Reshaping a minibinder against RaiA

The binder covers a mostly helical face of RaiA, a bacterial ribosome-associated translation inhibitor. Neighboring helices present a strip of nonpolar side chains flanked by lysines and arginines, with some acidic residues toward one end, where a strand and a loop complete the surface. The binder, 88 residues long, meets this face with its third and fourth helices and the loop between them. Every structure and binding effect here is inferred by computation, and none has been observed in an experiment.

Target sequence: MIEAITITGIKYDLDDTTKKYVTKKIGRLDRYLPKHARKSVTADVRLKEVNKDHGNKYEAEVVLTVPGGVVEASDSTVNMLAAVDIVEMKLMTQLRKYKQATMPHVGSRGVLSRFKRSYARES

Starting binder sequence: GKDEEFVRLVEEFIRKARKYRNNPKVRELLERLERAAEEYKRAAREGDDREKARVIVEIQKIRSNLMEYVWEDEELQRLAIRIIYAGS

Modelled complex:
């Protein structure tokens, strides 16, 4: 489970039920990372109430800091917990791509997949 | 309408997730999801908006637990997102 999670309410009253829900849903996202990234991942969660004029919209924004970069997603709905669910799903998709991009290929070239060409083109 | 779209998406998710039934946890969750989909249809026919809201919460919880086991399936991920929006 991700241990470094910060949850901030922005013009949104953050109660214990919502904190527990977010911690459970976002905190389990480390399982979708390669092993070496799991211990260093951090999560910054921002929960906002927006556009009060025509009914409330609730925005969830999550930023995961991982080795080599940042994975982030946001969404808004009429229900804060639904917004968190959508953001979790979006992050799962991005973490799968991150894991695939950082793992050696294993197919028919299994062990040799770590043999890489060094093109020292740095721009 | 909205009730029919939500149920259609949930039932499609169940159908496409059946290939993972060799996992007993997935099989149990799919059985629960099937029962919850039937509860939703009954509440919708009866116009019971409070029961519909309760069952939507239950369906979304079961769907979320299922995704822990099938998260690599892109089609199920897309269905799950549509179910979340349709039940919002």
């Amino acid at each position: 489970m991700i241990e470094a999670i910060t949850i901030t309410g922005i013009k949104y009253d953050l109660d214990d039920t919502t904190k527990k829900y977010v911690t459970k849903k976002i905190g389990r996202l480390d399982r979708y990372l390669p092993k070496h990234a799991r211990k260093s991942v951090t999560a910054d969660v921002r929960l906002k109430e927006v556009n009060k004029d025509h009914g409330n919209k609730y925005e969830a924004e999550v930023v995961l800091t991982v080795p080599g970069g940042v994975v982030e997603a946001s969404d808004s709905t009429v229900n804060m917990l639904a917004a968190v669910d959508i953001v979790e799903m979006k992050l799962m998709t991005q973490l799968r791509k991150y894991k695939q991009a950082t793992m050696p290929h294993v197919g028919s070239r299994g062990v040799l997949s770590r043999f890489k060409r060094s093109y020292a083109r740095e721009s | 309408g909205k009730d029919e779209e939500f149920v259609r998406l949930v039932e499609e998710f169940i159908r496409k997730a059946r290939k993972y039934r060799n996992n007993p946890k997935v099989r149990e969750l799919l059985e629960r999801l099937e029962r919850a989909a039937e509860e939703y249809k009954r509440a919708a026919r009866e116009g019971d908006d409070r029961e519909k809201a309760r069952v939507i919460v239950e369906i979304q919880k079961i769907r979320s637990n299922l995704m822990e086991y099938v998260w690599e399936d892109e089609e199920l991920q897309r269905l799950a997102i549509r179910i979340i929006y349709a039940g919002s």

All changes are made to the binder. Each design is built from the best one so far, the incumbent, and compared with it.

What happens with W to V at position 71 and S to I at position 88? The binder's loop residue W71 rests against the target's Y32, M92 and R96, while its terminal S88 grazes T77, V78 and A82. The design is predicted to bind far more weakly, and no reliable bound arrangement emerges. Valine probably cannot span the patch that tryptophan covers, though the second change may also matter.

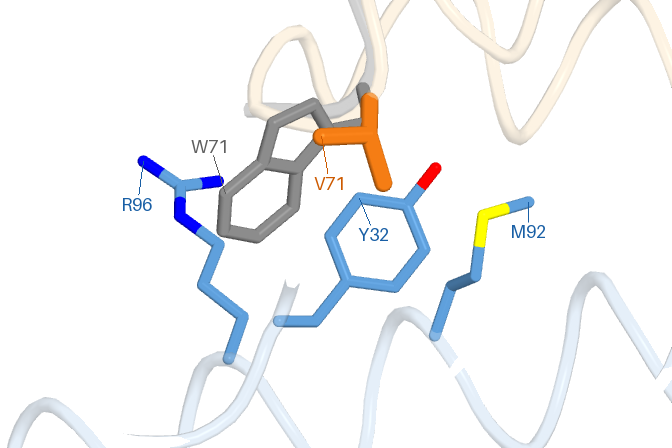
W to V at position 71 beside the target's Y32, M92 and R96, with the old side chain gray, the new one orange and target residues blue. Each close-up shows one of several predicted models, with close polar atoms joined by dashes; the text counts only contacts that most of the models share.

How about I to M at position 84 with Y to F at position 85? In the fourth helix, I84 nestles against the target's A82, D85 and I86, and Y85 touches I86 and hydrogen bonds to D75. Predicted binding is much worse, with no dependable placement. Phenylalanine lacks the hydroxyl for that bond, and flexible methionine may fit less snugly than isoleucine, but their effects cannot be separated.

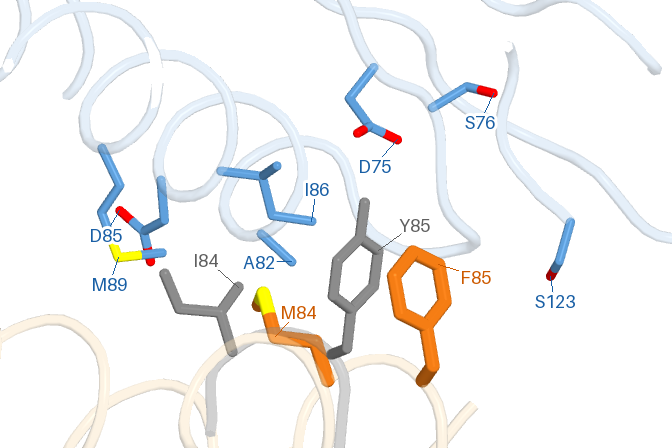
I to M at position 84 and Y to F at position 85, with target residues including D75, A82, D85 and I86.

What of E to S at position 74 and I to V at position 81? Both lie in the fourth helix, where E74 forms a salt bridge with the target's R96 and I81 leans on its M89. This pair is predicted to bind worse, and its position on the target is uncertain. Losing a charge and shortening a nonpolar side chain could each contribute.

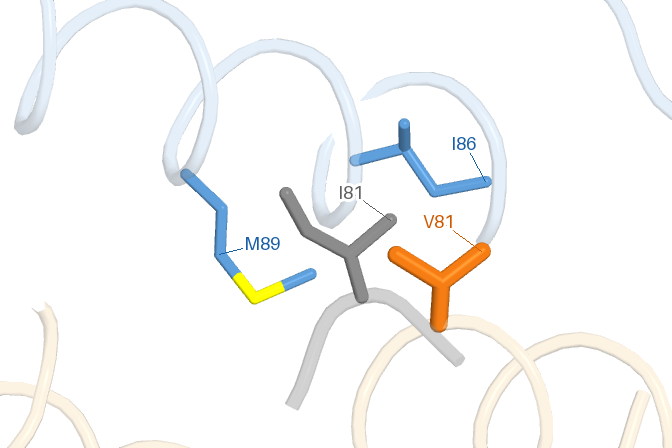
I to V at position 81, near the target's I86 and M89.

What does Y to Q at position 85 do alone? The tyrosine, again, reaches the target's D75 and I86. The design is predicted to bind about as well as the incumbent, which stays. Glutamine only brushes I86 and makes no bond to D75. Elsewhere, the binder's A80 meets the target's M89, while E74 no longer lies snugly along R96. Apparently neither the ring nor its hydrogen bond is essential.

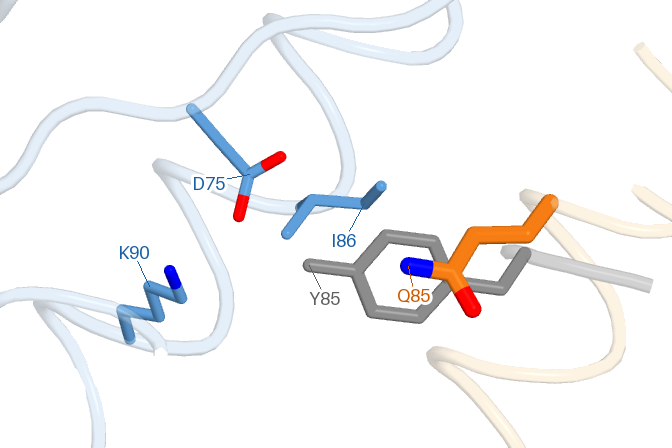
Y to Q at position 85, with the target's D75, I86 and K90.

How does Q to K at position 77 fare with Y to R at position 85? Q77, in the fourth helix, touches the target's M89 and hydrogen bonds to T93, and Y85 still contacts D75 and I86. The result is predicted to bind far more tightly and becomes the incumbent, with both changes carried forward. R85 forms a salt bridge with D75 and keeps contact with I86. K77 lies across M89 and T93, though close to the like charge of R96, and the binder's E74 now touches and hydrogen bonds to T93. The new charge pair and the rearrangement around T93 are both plausible sources of the gain.

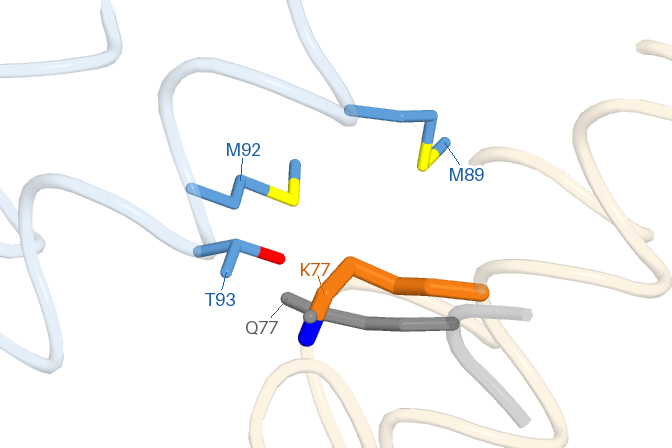
Q to K at position 77, with the target's M89, M92 and T93.

What follows from M to I at position 67 and R to G at position 85? M67, in the third helix, sits against the target's M89, and R85 holds D75 and I86. Binding is predicted to be much weaker. I67 still reaches M89, but G85 has no lasting contact and the binder shifts. Its W71 leaves the target's Y32 for T93 and Q100, S64 loses a hydrogen bond to K25, and E68 trades its salt bridge with R28 for a hydrogen bond to Y32. Glycine removes a side chain and tends to loosen helices, which may explain the slip, although isoleucine could share responsibility.

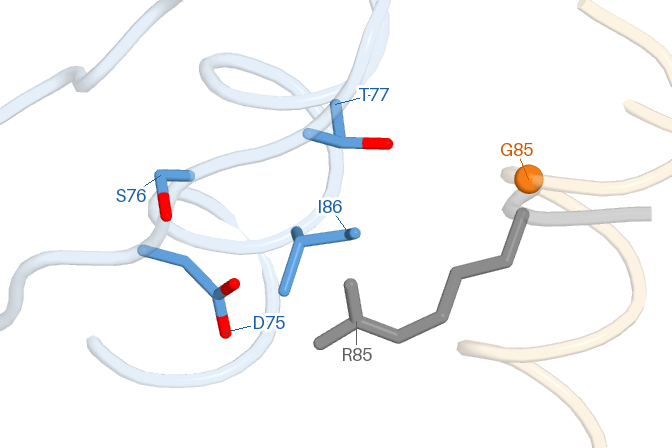
R to G at position 85, with the target's D75, S76, T77 and I86.

And R to E at position 85, with nothing else altered? This reverses the charge that pairs with the target's D75, next to I86. The design is predicted to bind far worse and finds no convincing place on the target. Repulsion from D75 is the likely cause, since neutral glutamine, similar in size, was tolerated here in the starting design.

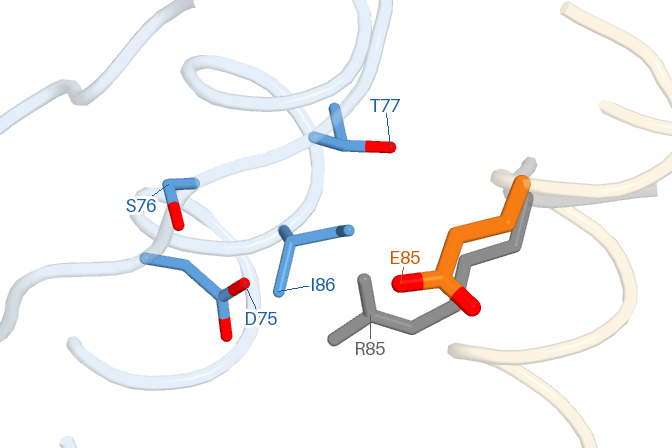
R to E at position 85, with the target's D75, S76, T77 and I86.

What about E to L at position 72 and I to P at position 81? In the incumbent, the loop residue E72 lies against the target's R96, and I81 against I86 and M89. A large drop in binding is predicted, and the complex cannot be modelled reliably. Proline probably disrupts the fourth helix, and leucine also removes a negative charge beside an arginine.

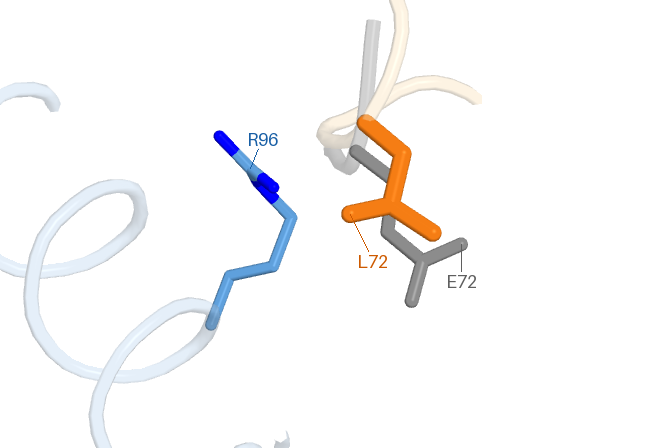
E to L at position 72 near the target's R96, with the variant overlaid on the earlier design's pose.

Does N to D at position 65 matter? N65 belongs to the third helix but makes no persistent contact with the target. Predicted binding is essentially unchanged, so the incumbent remains. Aspartate finds no partner either, which probably leaves the added charge with little to do.

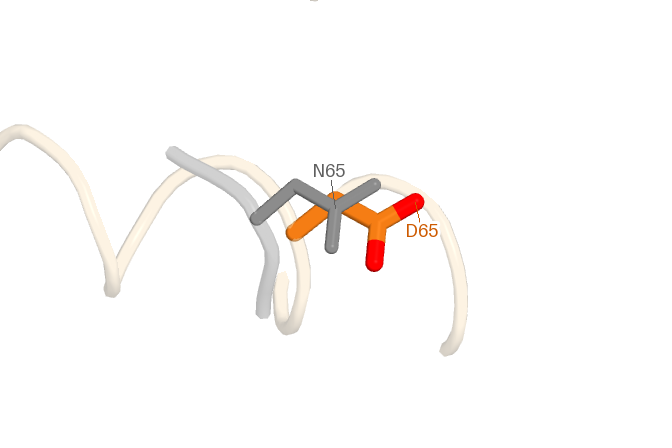
N to D at position 65, with no target residue close enough to be drawn.

How do E to M at position 72 and I to L at position 81 compare? The original residues touch the target's R96 and its I86 and M89, respectively. This design is predicted to bind much more weakly, with no trustworthy bound structure. Leucine suits a helix, so helix breaking is an unlikely explanation here. Isoleucine's exact shape may matter, or the glutamate may, since both designs that replace E72 also replace I81.

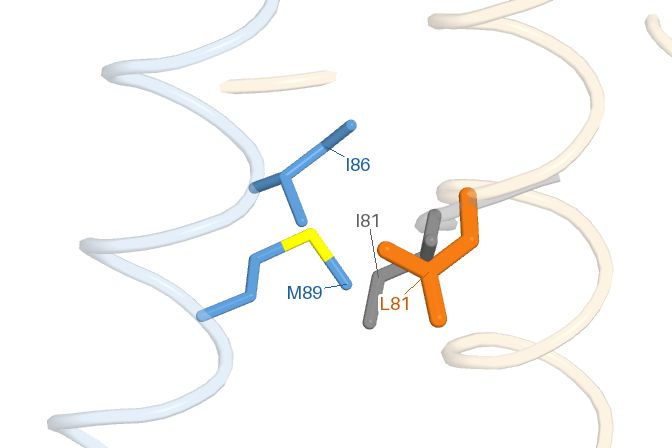
I to L at position 81, with the target's I86 and M89.

What comes of E to Q at position 68? From the third helix, E68 forms salt bridges with the target's R28 and R31. The design is predicted to bind better, and Q68 joins the incumbent. Glutamine gives up the salt bridges and hydrogen bonds to R31. The contacts alone do not explain the gain, though a neutral amide may cost less to draw out of water than a charged carboxylate.

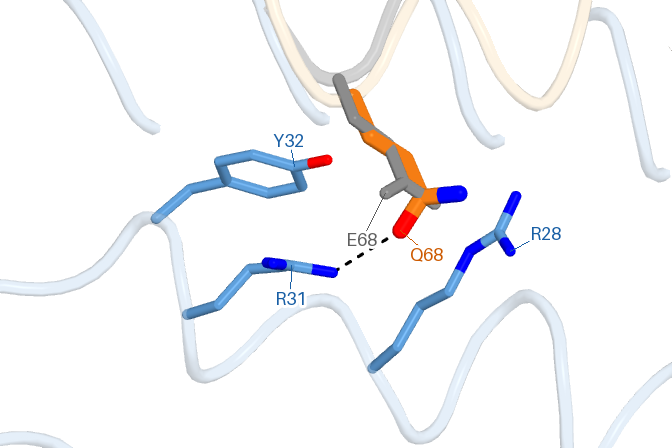
E to Q at position 68, with the target's R28, R31 and Y32.

What is the effect of W to M at position 71? The tryptophan spans the target's Y32, M92 and R96. With methionine, the binder is predicted to bind far worse. M71 keeps Y32 and M92 but loses R96. Nearby, the binder's E74 lets go of the target's T93, while K77 hydrogen bonds to T93 and leaves M92. This single change suggests that the site needs a broad ring able to lie against arginine, which also fits the earlier valine result.

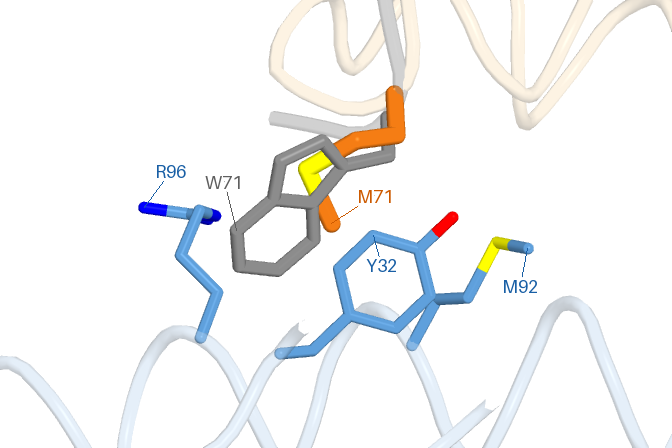
W to M at position 71, with the target's Y32, M92 and R96.

What if R to Y at position 63 accompanies R to K at position 85? R63, in the third helix, began in a salt bridge with the target's D85 but now only skims it. The binder's R85 pairs with D75 and touches I86, close to the positive K90. The pair is predicted to bind much less tightly, and its placement is unresolved. Lysine keeps the charge but has less reach than arginine, and tyrosine adds a bulky ring near D85, so either could be responsible.

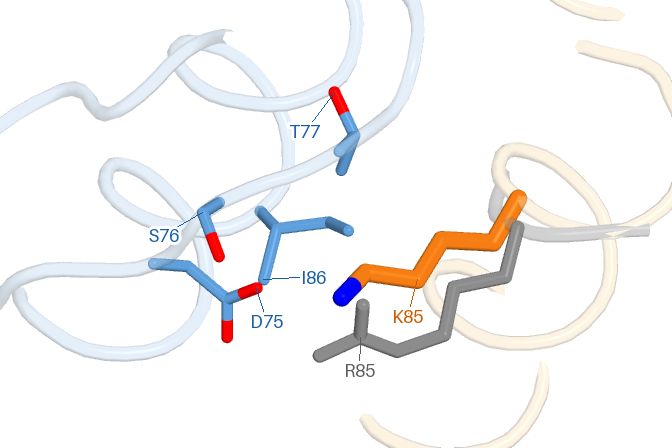
R to K at position 85 with the target's D75, S76, T77 and I86, the variant overlaid on the earlier design's pose.

Where do K to E at position 61 and A to S at position 80 lead? K61, in the third helix, has no regular target partner, and A80, in the fourth, just reaches the target's M89. Tighter binding is predicted, and both changes pass into the incumbent. E61 lightly touches the target's K24, while S80 settles against M89. An acid may suit this basic edge and serine may fill a small gap, but neither is tested alone.

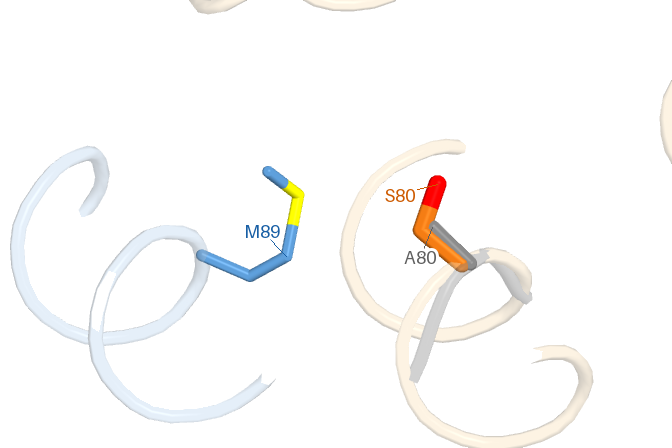
A to S at position 80, beside the target's M89.

What does E to K at position 58 bring? E58 sits in the third helix without a lasting target contact. The design is predicted to bind neither better nor worse, and the change is not kept. Lysine also stays clear of the target, probably too far away for the reversed charge to count.

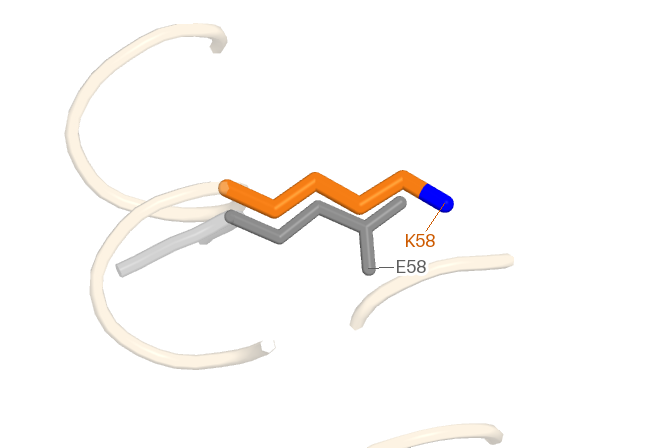
E to K at position 58, with no target residue within drawing range.

How does K to L at position 16 combine with N to D at position 65? Neither K16, in the first helix, nor N65 holds on to the target. Together they are predicted to bind far more weakly. The new residues make no stable contacts either, while the binder's E74 fits less closely against the target's R96 and K77 moves away from it. These small shifts do not explain so large a loss. The neutral result for D65 casts suspicion on L16, but it came from an earlier incumbent.

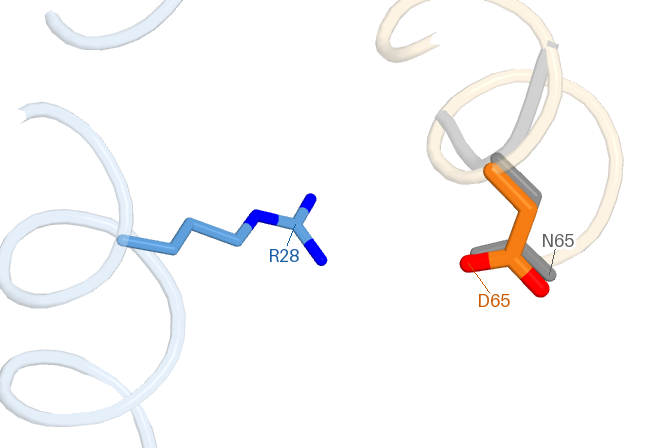
N to D at position 65, with the target's R28.

What happens with E to F at position 74 and I to T at position 84? E74 hydrogen bonds to the target's T93 and forms a salt bridge with R96, lying close against both, and I84 covers A82, D85 and I86. The design is predicted to bind much worse, without a credible bound arrangement. Phenylalanine cannot make those polar bonds and threonine offers less nonpolar surface, so both sites may suffer.

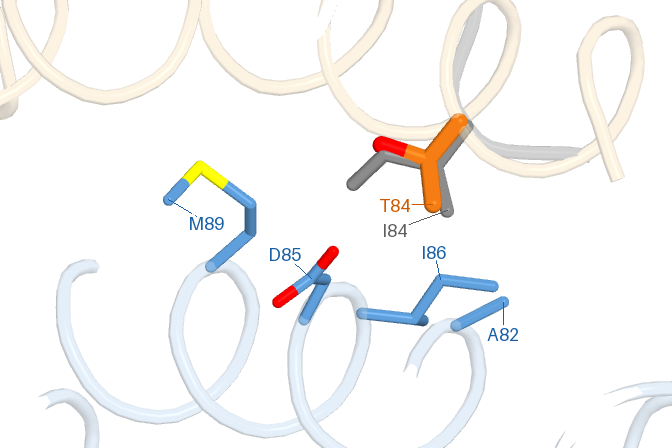
I to T at position 84 with the target's A82, D85, I86 and M89, the variant overlaid on the earlier design's pose.

What about G to N at position 1 and R to K at position 42? G1 begins the chain and R42 lies in the second helix, and neither engages the target. Predicted binding stays about level, and the incumbent is retained. The replacements also sit outside the interface, which probably accounts for the lack of effect.

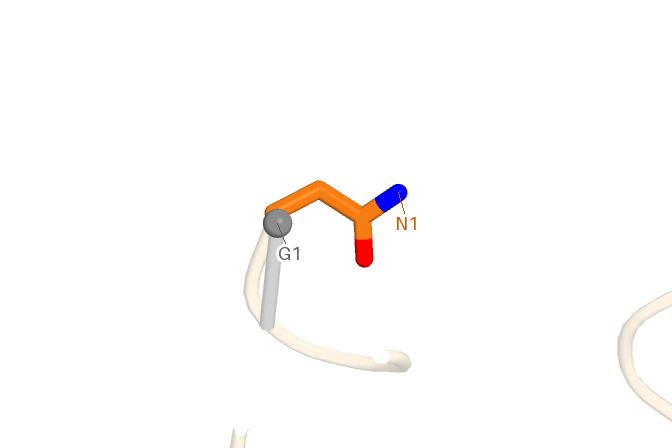
G to N at position 1, with no target residue near enough to show.

The best design overall carries E61, Q68, K77, S80 and R85. It is predicted to bind far more tightly than the starting binder, with a confidently modelled interface.

Final binder sequence: GKDEEFVRLVEEFIRKARKYRNNPKVRELLERLERAAEEYKRAAREGDDREKARVIVEIQEIRSNLMQYVWEDEELKRLSIRIIRAGS

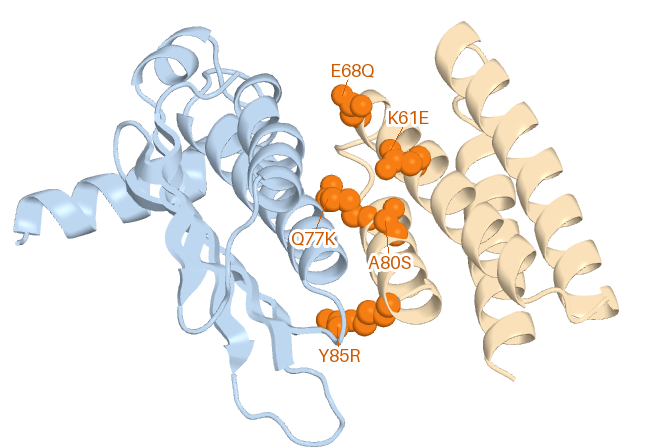
The whole final complex, with the target pale blue, the binder pale orange and side chains that differ from the start as orange spheres.

The predictions favor a binder that covers the target's nonpolar strip and meets its polar margins selectively. The binder's M67, K77, S80 and I81 surround the target's M89, while I81 and I84 cover I86. Keeping both isoleucines looks prudent, although they were only replaced alongside other changes. Position 71 favors a broad tryptophan across the target's Y32, M92 and R96.

Around that core, the favored binder has glutamates at 72 and 74 beside the target's R96, with E74 also bonding to T93, and arginine at 85 facing D75. Toward the target's K25, R28 and R31 it offers neutral hydrogen-bonding residues, S64 and Q68, so an opposite charge is not always the preferred partner. The predictions argue most directly against an acid at 85 or a smaller side chain at 71. More tentatively, they warn against glycine or proline in the fourth helix, and against assuming that a change away from the interface is harmless.